The antibody covers a surface of the iron transporter FeoC where hydrophobic strand residues meet an arginine-rich loop, with an acidic stretch of helix to one side.

Target: MIISELKEYIQQHQGVSRDELARHFALSEDGVEAMLGIWIRKGKLSQTIELDKRRNIRKIRYHWNEPDQIPLTIIQ

Starting antibody Fv: VH: EVQLVESGGGLVQPDGSLRLSCAVSGYPSGMPYPMNWIRQTPGKGLEWVASVLTPDFIDYNPSVKGRITISRDGSKNTFYLQMNSLRAEDTAVYYCAKTGYKDGSNFLGVWGQGTLVTVSS VL: DIQLTQSPSSLSASVGDRVTITCRASKSISDNGKNYLNWYQQKPGRAPKLLIYAASRLQSGVPSRFSGSGSGTDFTLTISSLQPEDFATYYCQQGYDYPLTFGQGTKVEIK

This is the structural model for those sequences.
Amino acid sequence: MIISELKEYIQQHQGVSRDELARHFALSEDGVEAMLGIWIRKGKLSQTIELDKRRNIRKIRYHWNEPDQIPLTIIQ
Amino acid sequence: EVQLVESGGGLVQPDGSLRLSCAVSGYPSGMPYPMNWIRQTPGKGLEWVASVLTPDFIDYNPSVKGRITISRDGSKNTFYLQMNSLRAEDTAVYYCAKTGYKDGSNFLGVWGQGTLVTVSS
Amino acid sequence: DIQLTQSPSSLSASVGDRVTITCRASKSISDNGKNYLNWYQQKPGRAPKLLIYAASRLQSGVPSRFSGSGSGTDFTLTISSLQPEDFATYYCQQGYDYPLTFGQGTKVEIK
Repeated sequence: MIISELKEYIQQHQGVSRDELARHFALSEDGVEAMLGIWIRKGKLSQTIELDKRRNIRKIRYHWNEPDQIPLTIIQ
Repeated sequence: EVQLVESGGGLVQPDGSLRLSCAVSGYPSGMPYPMNWIRQTPGKGLEWVASVLTPDFIDYNPSVKGRITISRDGSKNTFYLQMNSLRAEDTAVYYCAKTGYKDGSNFLGVWGQGTLVTVSS
Repeated sequence: DIQLTQSPSSLSASVGDRVTITCRASKSISDNGKNYLNWYQQKPGRAPKLLIYAASRLQSGVPSRFSGSGSGTDFTLTISSLQPEDFATYYCQQGYDYPLTFGQGTKVEIK
């Protein structure tokens, strides 16, 4: 349920940060990381670490990897 | 939950070499970043040794640069610390630790149990 | 390199005492209202454990008797009512710039 909503949100907001996901879904950042874990392990989701000038993490962002075609196949 | 387990410590002669391992479990992507090696001695306390900040960005303490390198084996979810030209001052408990990120802040949030390296003369 | 000096190096205290440990940085480790100081607890034979991040933020699962304060170069860890499980060594650590550095530690012992 919540995991499907996280997926959908990331697909619509590519590059969304962990802190934004946490705020949007009223989760802890640790909770967001834990819930997204299976997709990262399967290679369906990528994580980007942005560093500042002092080599500290400034943001952690997510990108949904869709190697498959967009399921918009207007198929009947 | 993420767990880190160090191994490969032991007794080694001066100018010798040793490879430490940090095995990662419970992390969904297999290889957590950033990862750090921290060592601890009674005399110098806790000292940062090296970090893998991203897959493409590795940083070393100047005090160990040129003698210590990090490598990775993603198939085994393991980071390695290769230590060469060992000296007495390298005697320490070596920890691996994962950088945590929360509320815009960085910290060493998950630590392994440590592995002892002894460089005897 | 940024040096961190803790005071005291050791102390003896009784259960129920209020304990204060200070950490002084050799240069400011604050920027834009952000404090790059963390506190760790270490018991013998164990790895350090995060207590407080960003000078004053309590890590999940850490008892509320622990608190942190400070900015710039001067930081404080306080244990409001010392418990038997709090006898340990405490370390501050700065993450403002590399190399990451730690204070020398403060050992809290039973009186």

Numbering is sequential along each chain. All structures and outcomes here are computed estimates that only experiment could confirm.

## Round 1: Light-chain Tyr98

Mutating light-chain tyrosine 98 to glutamate leaves the ranking about the same. The ring lies against FeoC Arg55, and although glutamate could in principle pair with that arginine, it finds no lasting partner. The starting design remains the current lead.

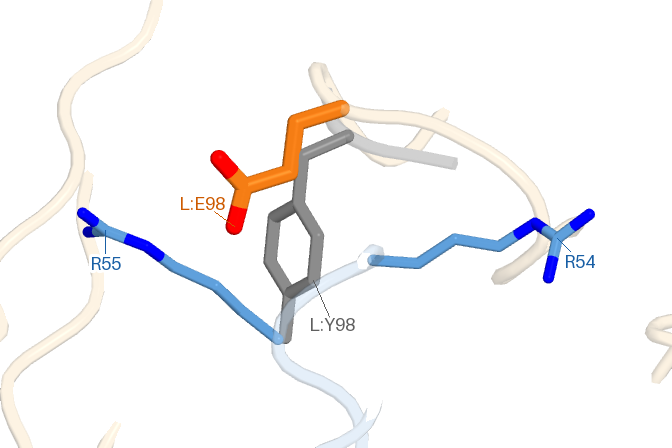
Light-chain tyrosine 98 to glutamate beside FeoC Arg54 and Arg55, with the old side chain gray, the new orange and target residues blue. In every panel, a dashed line is a polar contact in that particular model; some don't hold up in repeat predictions, and the text doesn't count them.

## Round 2: Heavy-chain Pro28 and Asp103

Heavy-chain proline 28 to aspartate, with aspartate 103 to arginine, ranks far lower. Arg103 removes a like-charge pairing with FeoC Glu29 and keeps the backbone hydrogen bond, but gains no salt bridge. The backbone of Asp28 bonds to FeoC Arg41, the pose shifts, and heavy-chain Pro34 leaves FeoC Ile57. Either mutation could be responsible.

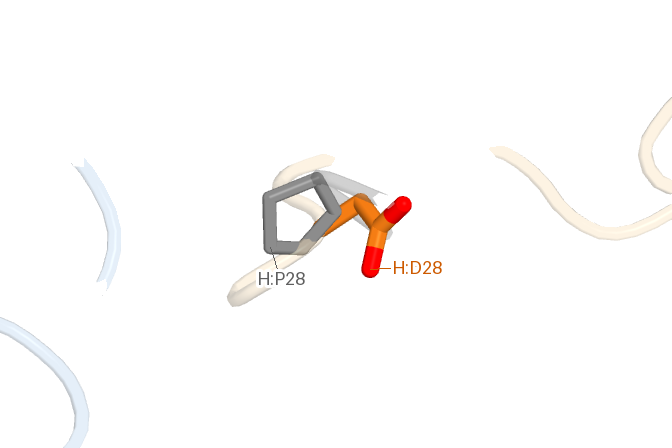
Heavy-chain proline 28 to aspartate.

## Round 3: Heavy-chain Pro32 and Asp56

Heavy-chain proline 32 to leucine, with aspartate 56 to glutamate, is predicted to stabilize the complex, and both enter the current lead. Where proline had no consistent contact, Leu32 settles against FeoC Ile49, Thr73 and Ile75, and its backbone bonds to Gln47. Glu56 only grazes FeoC Arg55. Covering hydrophobic surface plausibly explains the gain, though neither mutation is tested alone.

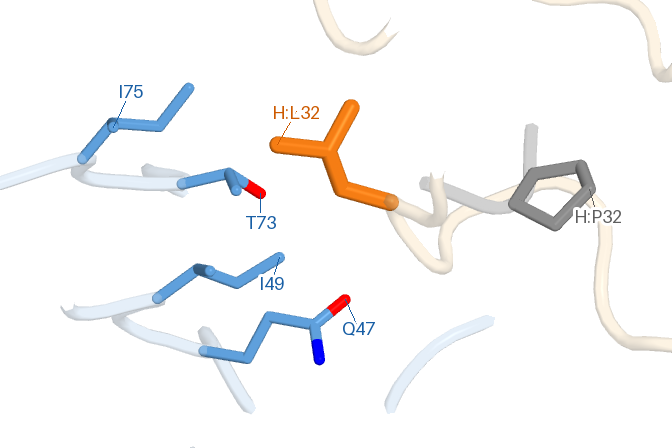
Heavy-chain proline 32 to leucine, with FeoC Gln47, Ile49, Thr73 and Ile75.

## Round 4: Heavy-chain Tyr27 and Gly30

Together, heavy-chain tyrosine 27 to lysine and glycine 30 to glutamine are computed to be unfavorable. The tyrosine rests on FeoC Glu33 and hydrogen-bonds to it; lysine does neither, despite its complementary charge. Gln30 reaches FeoC Ile40, but heavy-chain Pro28 and Met31 lose their packing on that helix, which may outweigh the new contacts.

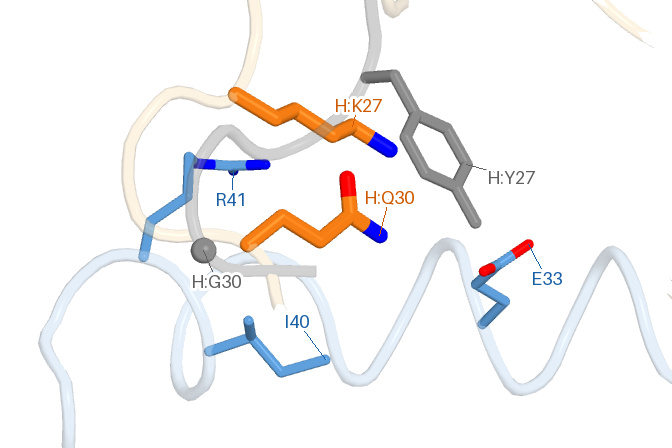
Heavy-chain tyrosine 27 to lysine and glycine 30 to glutamine, with FeoC Glu33, Ile40 and Arg41.

## Round 5: Heavy-chain Asn106, light-chain Tyr96

Heavy-chain asparagine 106 to phenylalanine, with light-chain tyrosine 96 to glutamate, ranks far lower and yields no reliable binding geometry. In the current lead, Asn106 bonds to the backbone of FeoC Ile57, and Tyr96 holds FeoC Arg54. Phenylalanine is bulkier and cannot make the amide's bond, but that explanation is conjecture.

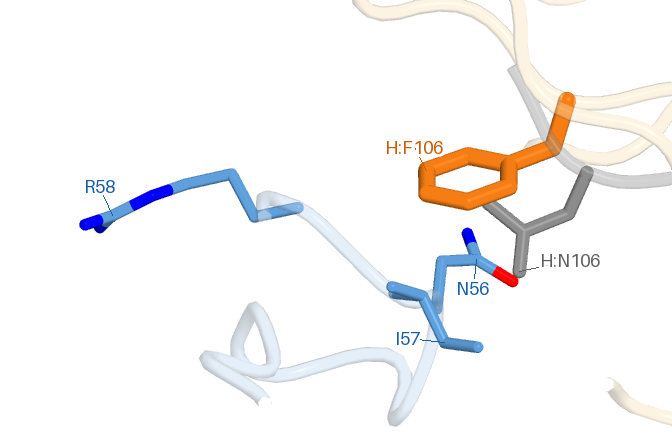
Heavy-chain asparagine 106 to phenylalanine, with FeoC Asn56, Ile57 and Arg58.

## Round 6: Heavy-chain Tyr101

Heavy-chain tyrosine 101 to phenylalanine ranks higher and joins the current lead. Removing the hydroxyl costs a hydrogen bond to the backbone of FeoC Arg58, yet the ring stays against Ile57, Arg58 and Ile60 and now meets Lys59 too. This site, formed by isoleucines and long basic side chains, seems to reward nonpolar packing over that bond.

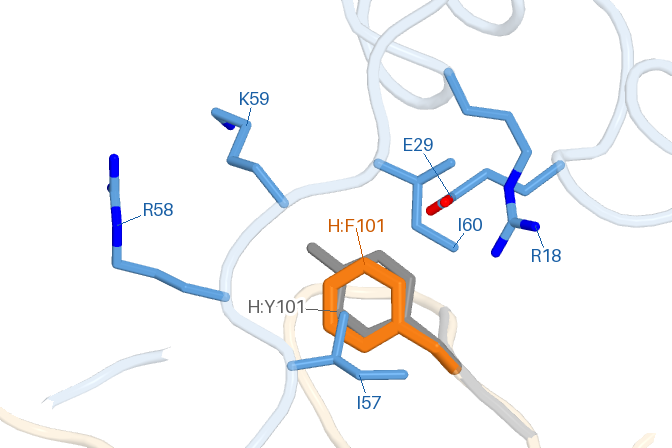
Heavy-chain tyrosine 101 to phenylalanine, with FeoC Arg18, Glu29 and Ile57 through Ile60.

## Round 7: Heavy-chain Pro34 and Thr99

The ranking hardly moves with heavy-chain proline 34 to isoleucine and threonine 99 to leucine, so neither is kept. Ile34 preserves proline's contact with FeoC Ile57 and Leu99 adds another, while heavy-chain Leu53 loses FeoC Leu51. Ile57 may already be adequately covered.

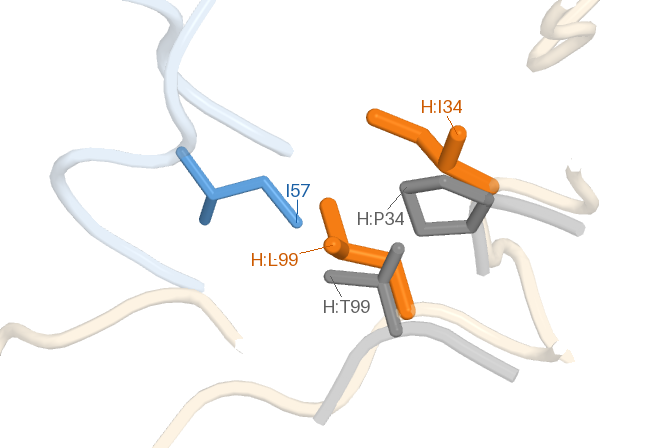
Heavy-chain proline 34 to isoleucine and threonine 99 to leucine, with FeoC Ile57.

## Round 8: Heavy-chain Pro34 and Phe101

Heavy-chain proline 34 to alanine, with phenylalanine 101 to leucine, is predicted to destabilize the complex greatly. Alanine only brushes FeoC Ile57, while leucine touches Arg18 and Ile57 but gives up Arg58 through Ile60. The salt bridge from heavy-chain Lys102 to FeoC Asp30 also disappears. The smaller side chains appear to leave this surface underpacked.

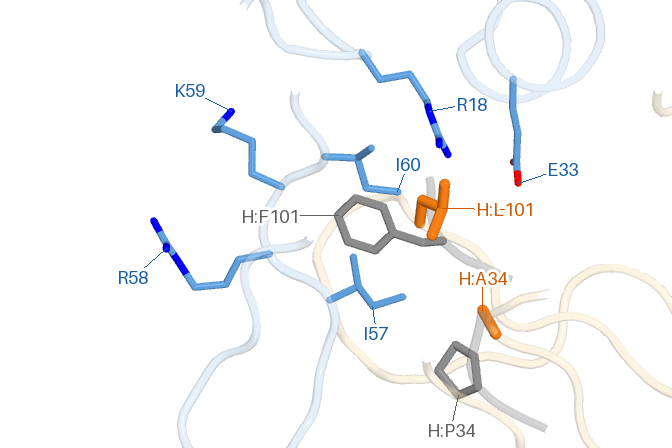
Heavy-chain proline 34 to alanine and phenylalanine 101 to leucine, with FeoC Arg18, Glu33 and Ile57 through Ile60.

## Round 9: Heavy-chain Asn106, light-chain Tyr96

Combining heavy-chain asparagine 106 to valine with light-chain tyrosine 96 to methionine is computed to be unfavorable. Both replacements still lie against the FeoC loop, but the hydrogen bonds to its Ile57 and Arg54 are lost, including one from light-chain Tyr36. Packing alone apparently does not compensate.

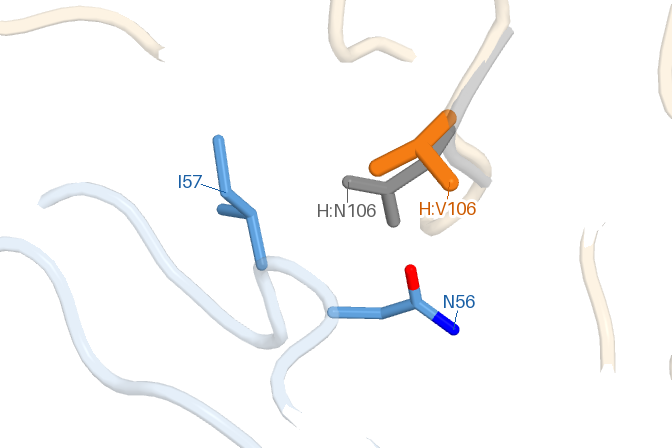
Heavy-chain asparagine 106 to valine, with FeoC Asn56 and Ile57.

## Round 10: Heavy-chain Phe101, light-chain Gly95

Heavy-chain phenylalanine 101 to tyrosine, with light-chain glycine 95 to serine, ranks lower. Serine keeps glycine's backbone bond to FeoC Asn56. Tyrosine regains its bond to FeoC Arg58 and loses Lys59, reversing round 6. That makes the hydroxyl the likelier cause, though serine may contribute.

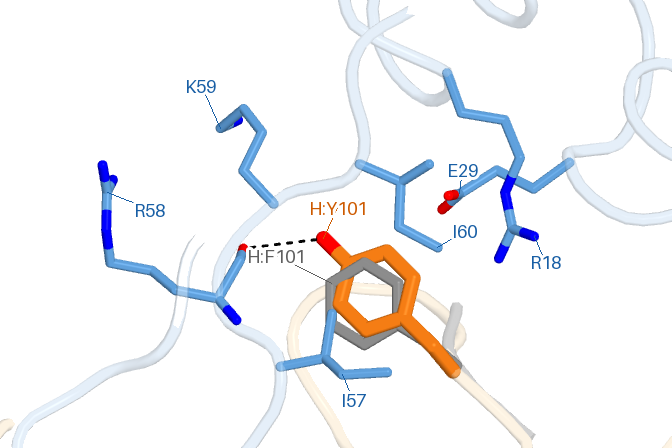
Heavy-chain phenylalanine 101 to tyrosine, with FeoC Arg18, Glu29 and Ile57 through Ile60.

## Round 11: Heavy-chain Asp103

On its own, heavy-chain aspartate 103 to serine is computed to be strongly unfavorable, and the antibody can no longer be placed with confidence. Asp103 bonds through its backbone to FeoC Glu29, with the two negative charges close together, so neutralizing it looks attractive. The contacts do not explain the loss; perhaps aspartate helps shape CDR-H3.

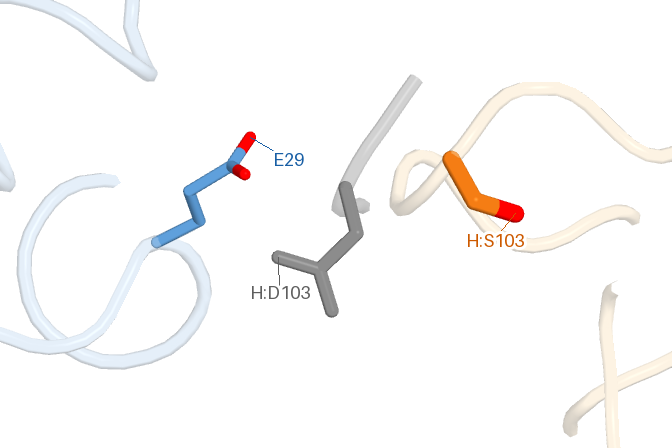
Heavy-chain aspartate 103 to serine, with FeoC Glu29.

## Round 12: Light-chain Leu100

Light-chain leucine 100 to tyrosine is predicted to be neutral and is not retained. Tyrosine forms a hydrogen bond to FeoC Asn56 where leucine had no regular partner. The bond may merely repay the cost of stripping water from the polar groups.

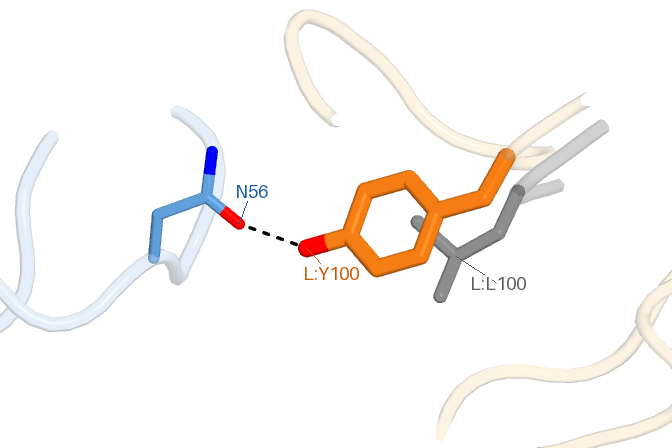
Light-chain leucine 100 to tyrosine, with FeoC Asn56.

## Round 13: Heavy-chain Ile58, light-chain Tyr36

Heavy-chain isoleucine 58 to leucine, with light-chain tyrosine 36 to glutamate, ranks about level, and the current lead stands. Either residue at 58 only skims FeoC Arg55. Glu36 drops tyrosine's bond to FeoC Arg54 without forming a salt bridge, a loss possibly offset by new loop contacts from light-chain Tyr96 and Asp97.

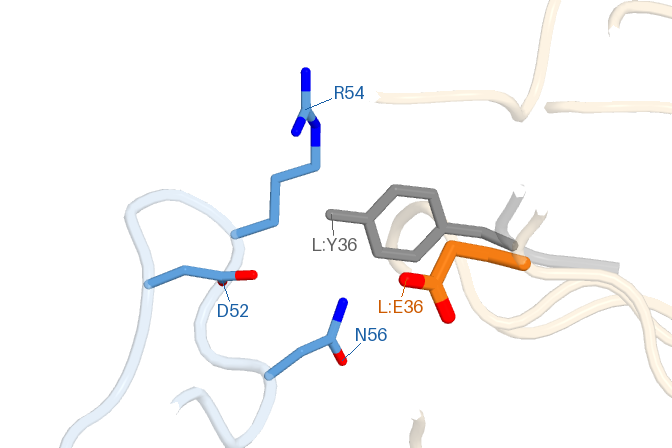
Light-chain tyrosine 36 to glutamate, with FeoC Asp52, Arg54 and Asn56.

## Round 14: Light-chain Tyr96

Predicted stability is essentially unchanged by light-chain tyrosine 96 to leucine, which is not kept. Leucine still leans on FeoC Arg54, while the backbone bond moves from Arg54 to Asn56. The ring thus seems dispensable, pointing indirectly to heavy-chain Asn106 as the sensitive position in rounds 5 and 9.

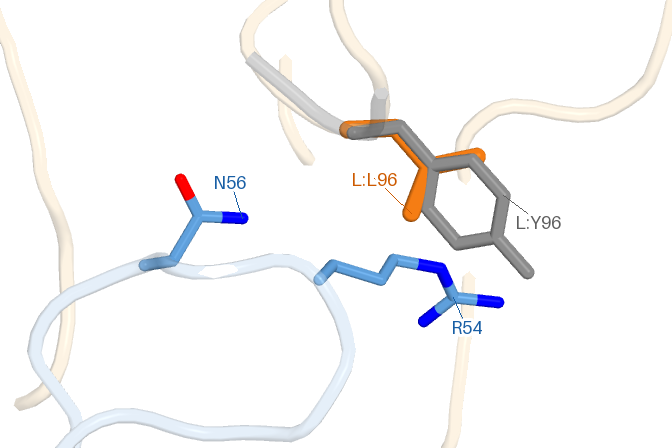
Light-chain tyrosine 96 to leucine, with FeoC Arg54 and Asn56.

## Round 15: Heavy-chain Leu53, light-chain Tyr98

Heavy-chain leucine 53 to methionine, with light-chain tyrosine 98 to tryptophan, roughly ties the current lead without replacing it. Methionine keeps FeoC Leu51 and trades Ile74 for Ile75, a similar hydrophobic contact. Tryptophan bonds to the backbone of FeoC Arg54, which tyrosine scarcely reached, with no evident net benefit.

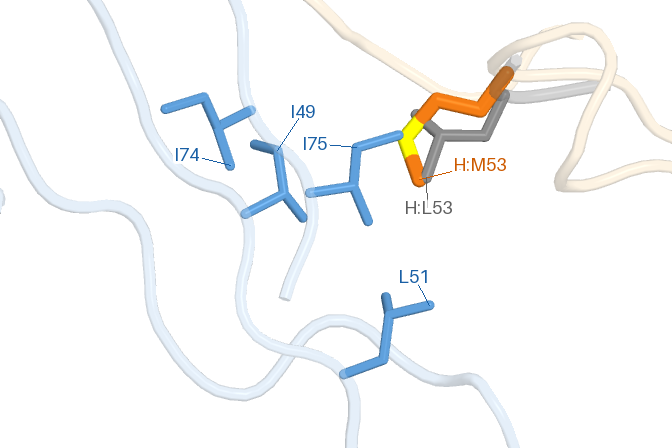
Heavy-chain leucine 53 to methionine, with FeoC Ile49, Leu51, Ile74 and Ile75.

## Round 16: Heavy-chain Phe101

Alone, heavy-chain phenylalanine 101 to leucine ranks far lower, leaving no trustworthy model of the complex. This mutation could therefore account for round 8 by itself. Leucine is hydrophobic, but probably lacks the broad, flat face needed to span FeoC Ile57 through Ile60.

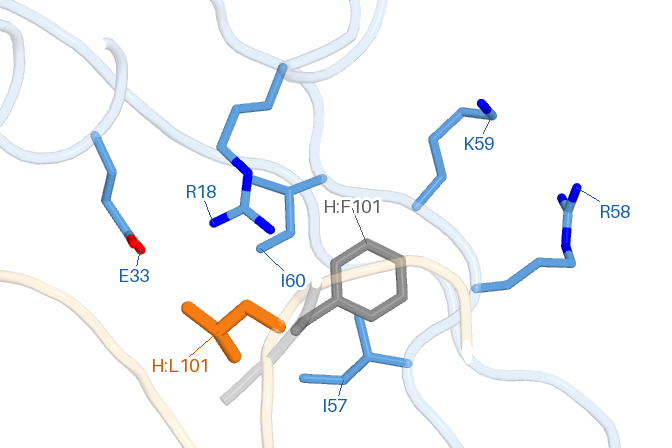
Heavy-chain phenylalanine 101 to leucine, with FeoC Arg18, Glu33 and Ile57 through Ile60.

## What FeoC wants from a binder

The best design is that of round 6, carrying heavy-chain Leu32, Glu56 and Phe101. It ranks far higher than the start, and its interface is confidently predicted.

Final design: VH: EVQLVESGGGLVQPDGSLRLSCAVSGYPSGMLYPMNWIRQTPGKGLEWVASVLTPEFIDYNPSVKGRITISRDGSKNTFYLQMNSLRAEDTAVYYCAKTGFKDGSNFLGVWGQGTLVTVSS VL: DIQLTQSPSSLSASVGDRVTITCRASKSISDNGKNYLNWYQQKPGRAPKLLIYAASRLQSGVPSRFSGSGSGTDFTLTISSLQPEDFATYYCQQGYDYPLTFGQGTKVEIK

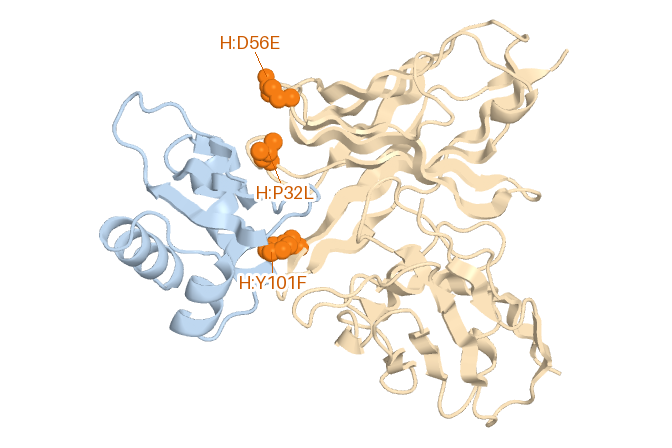
The final complex, with FeoC pale blue, the antibody pale orange and the mutated side chains as orange spheres.

The predictions favor phenylalanine at heavy-chain 101 against FeoC Ile57 through Ile60, with tyrosine behind it and leucine far behind. They also favor heavy-chain Leu32, tested only alongside Glu56, which in the final model joins heavy-chain Leu53 and Phe57 over FeoC Ile49, Leu51 and Ile74.

Around that packing, they favor keeping heavy-chain Asp103 despite its acidic neighbor and, on evidence from paired mutations, the hydrogen-bonding side chains of heavy-chain Asn106 and Tyr27. The final model also retains salt bridges from heavy-chain Asp59 and Lys102 and light-chain Asp31 to FeoC Arg55, Asp30 and Arg54, respectively, though none is tested directly.

Light-chain positions 36, 96, 98 and 100 tolerate some substitution without gain. The predictions argue against shrinking the central aromatic residue, and against choosing a charge simply because its opposite lies nearby on FeoC.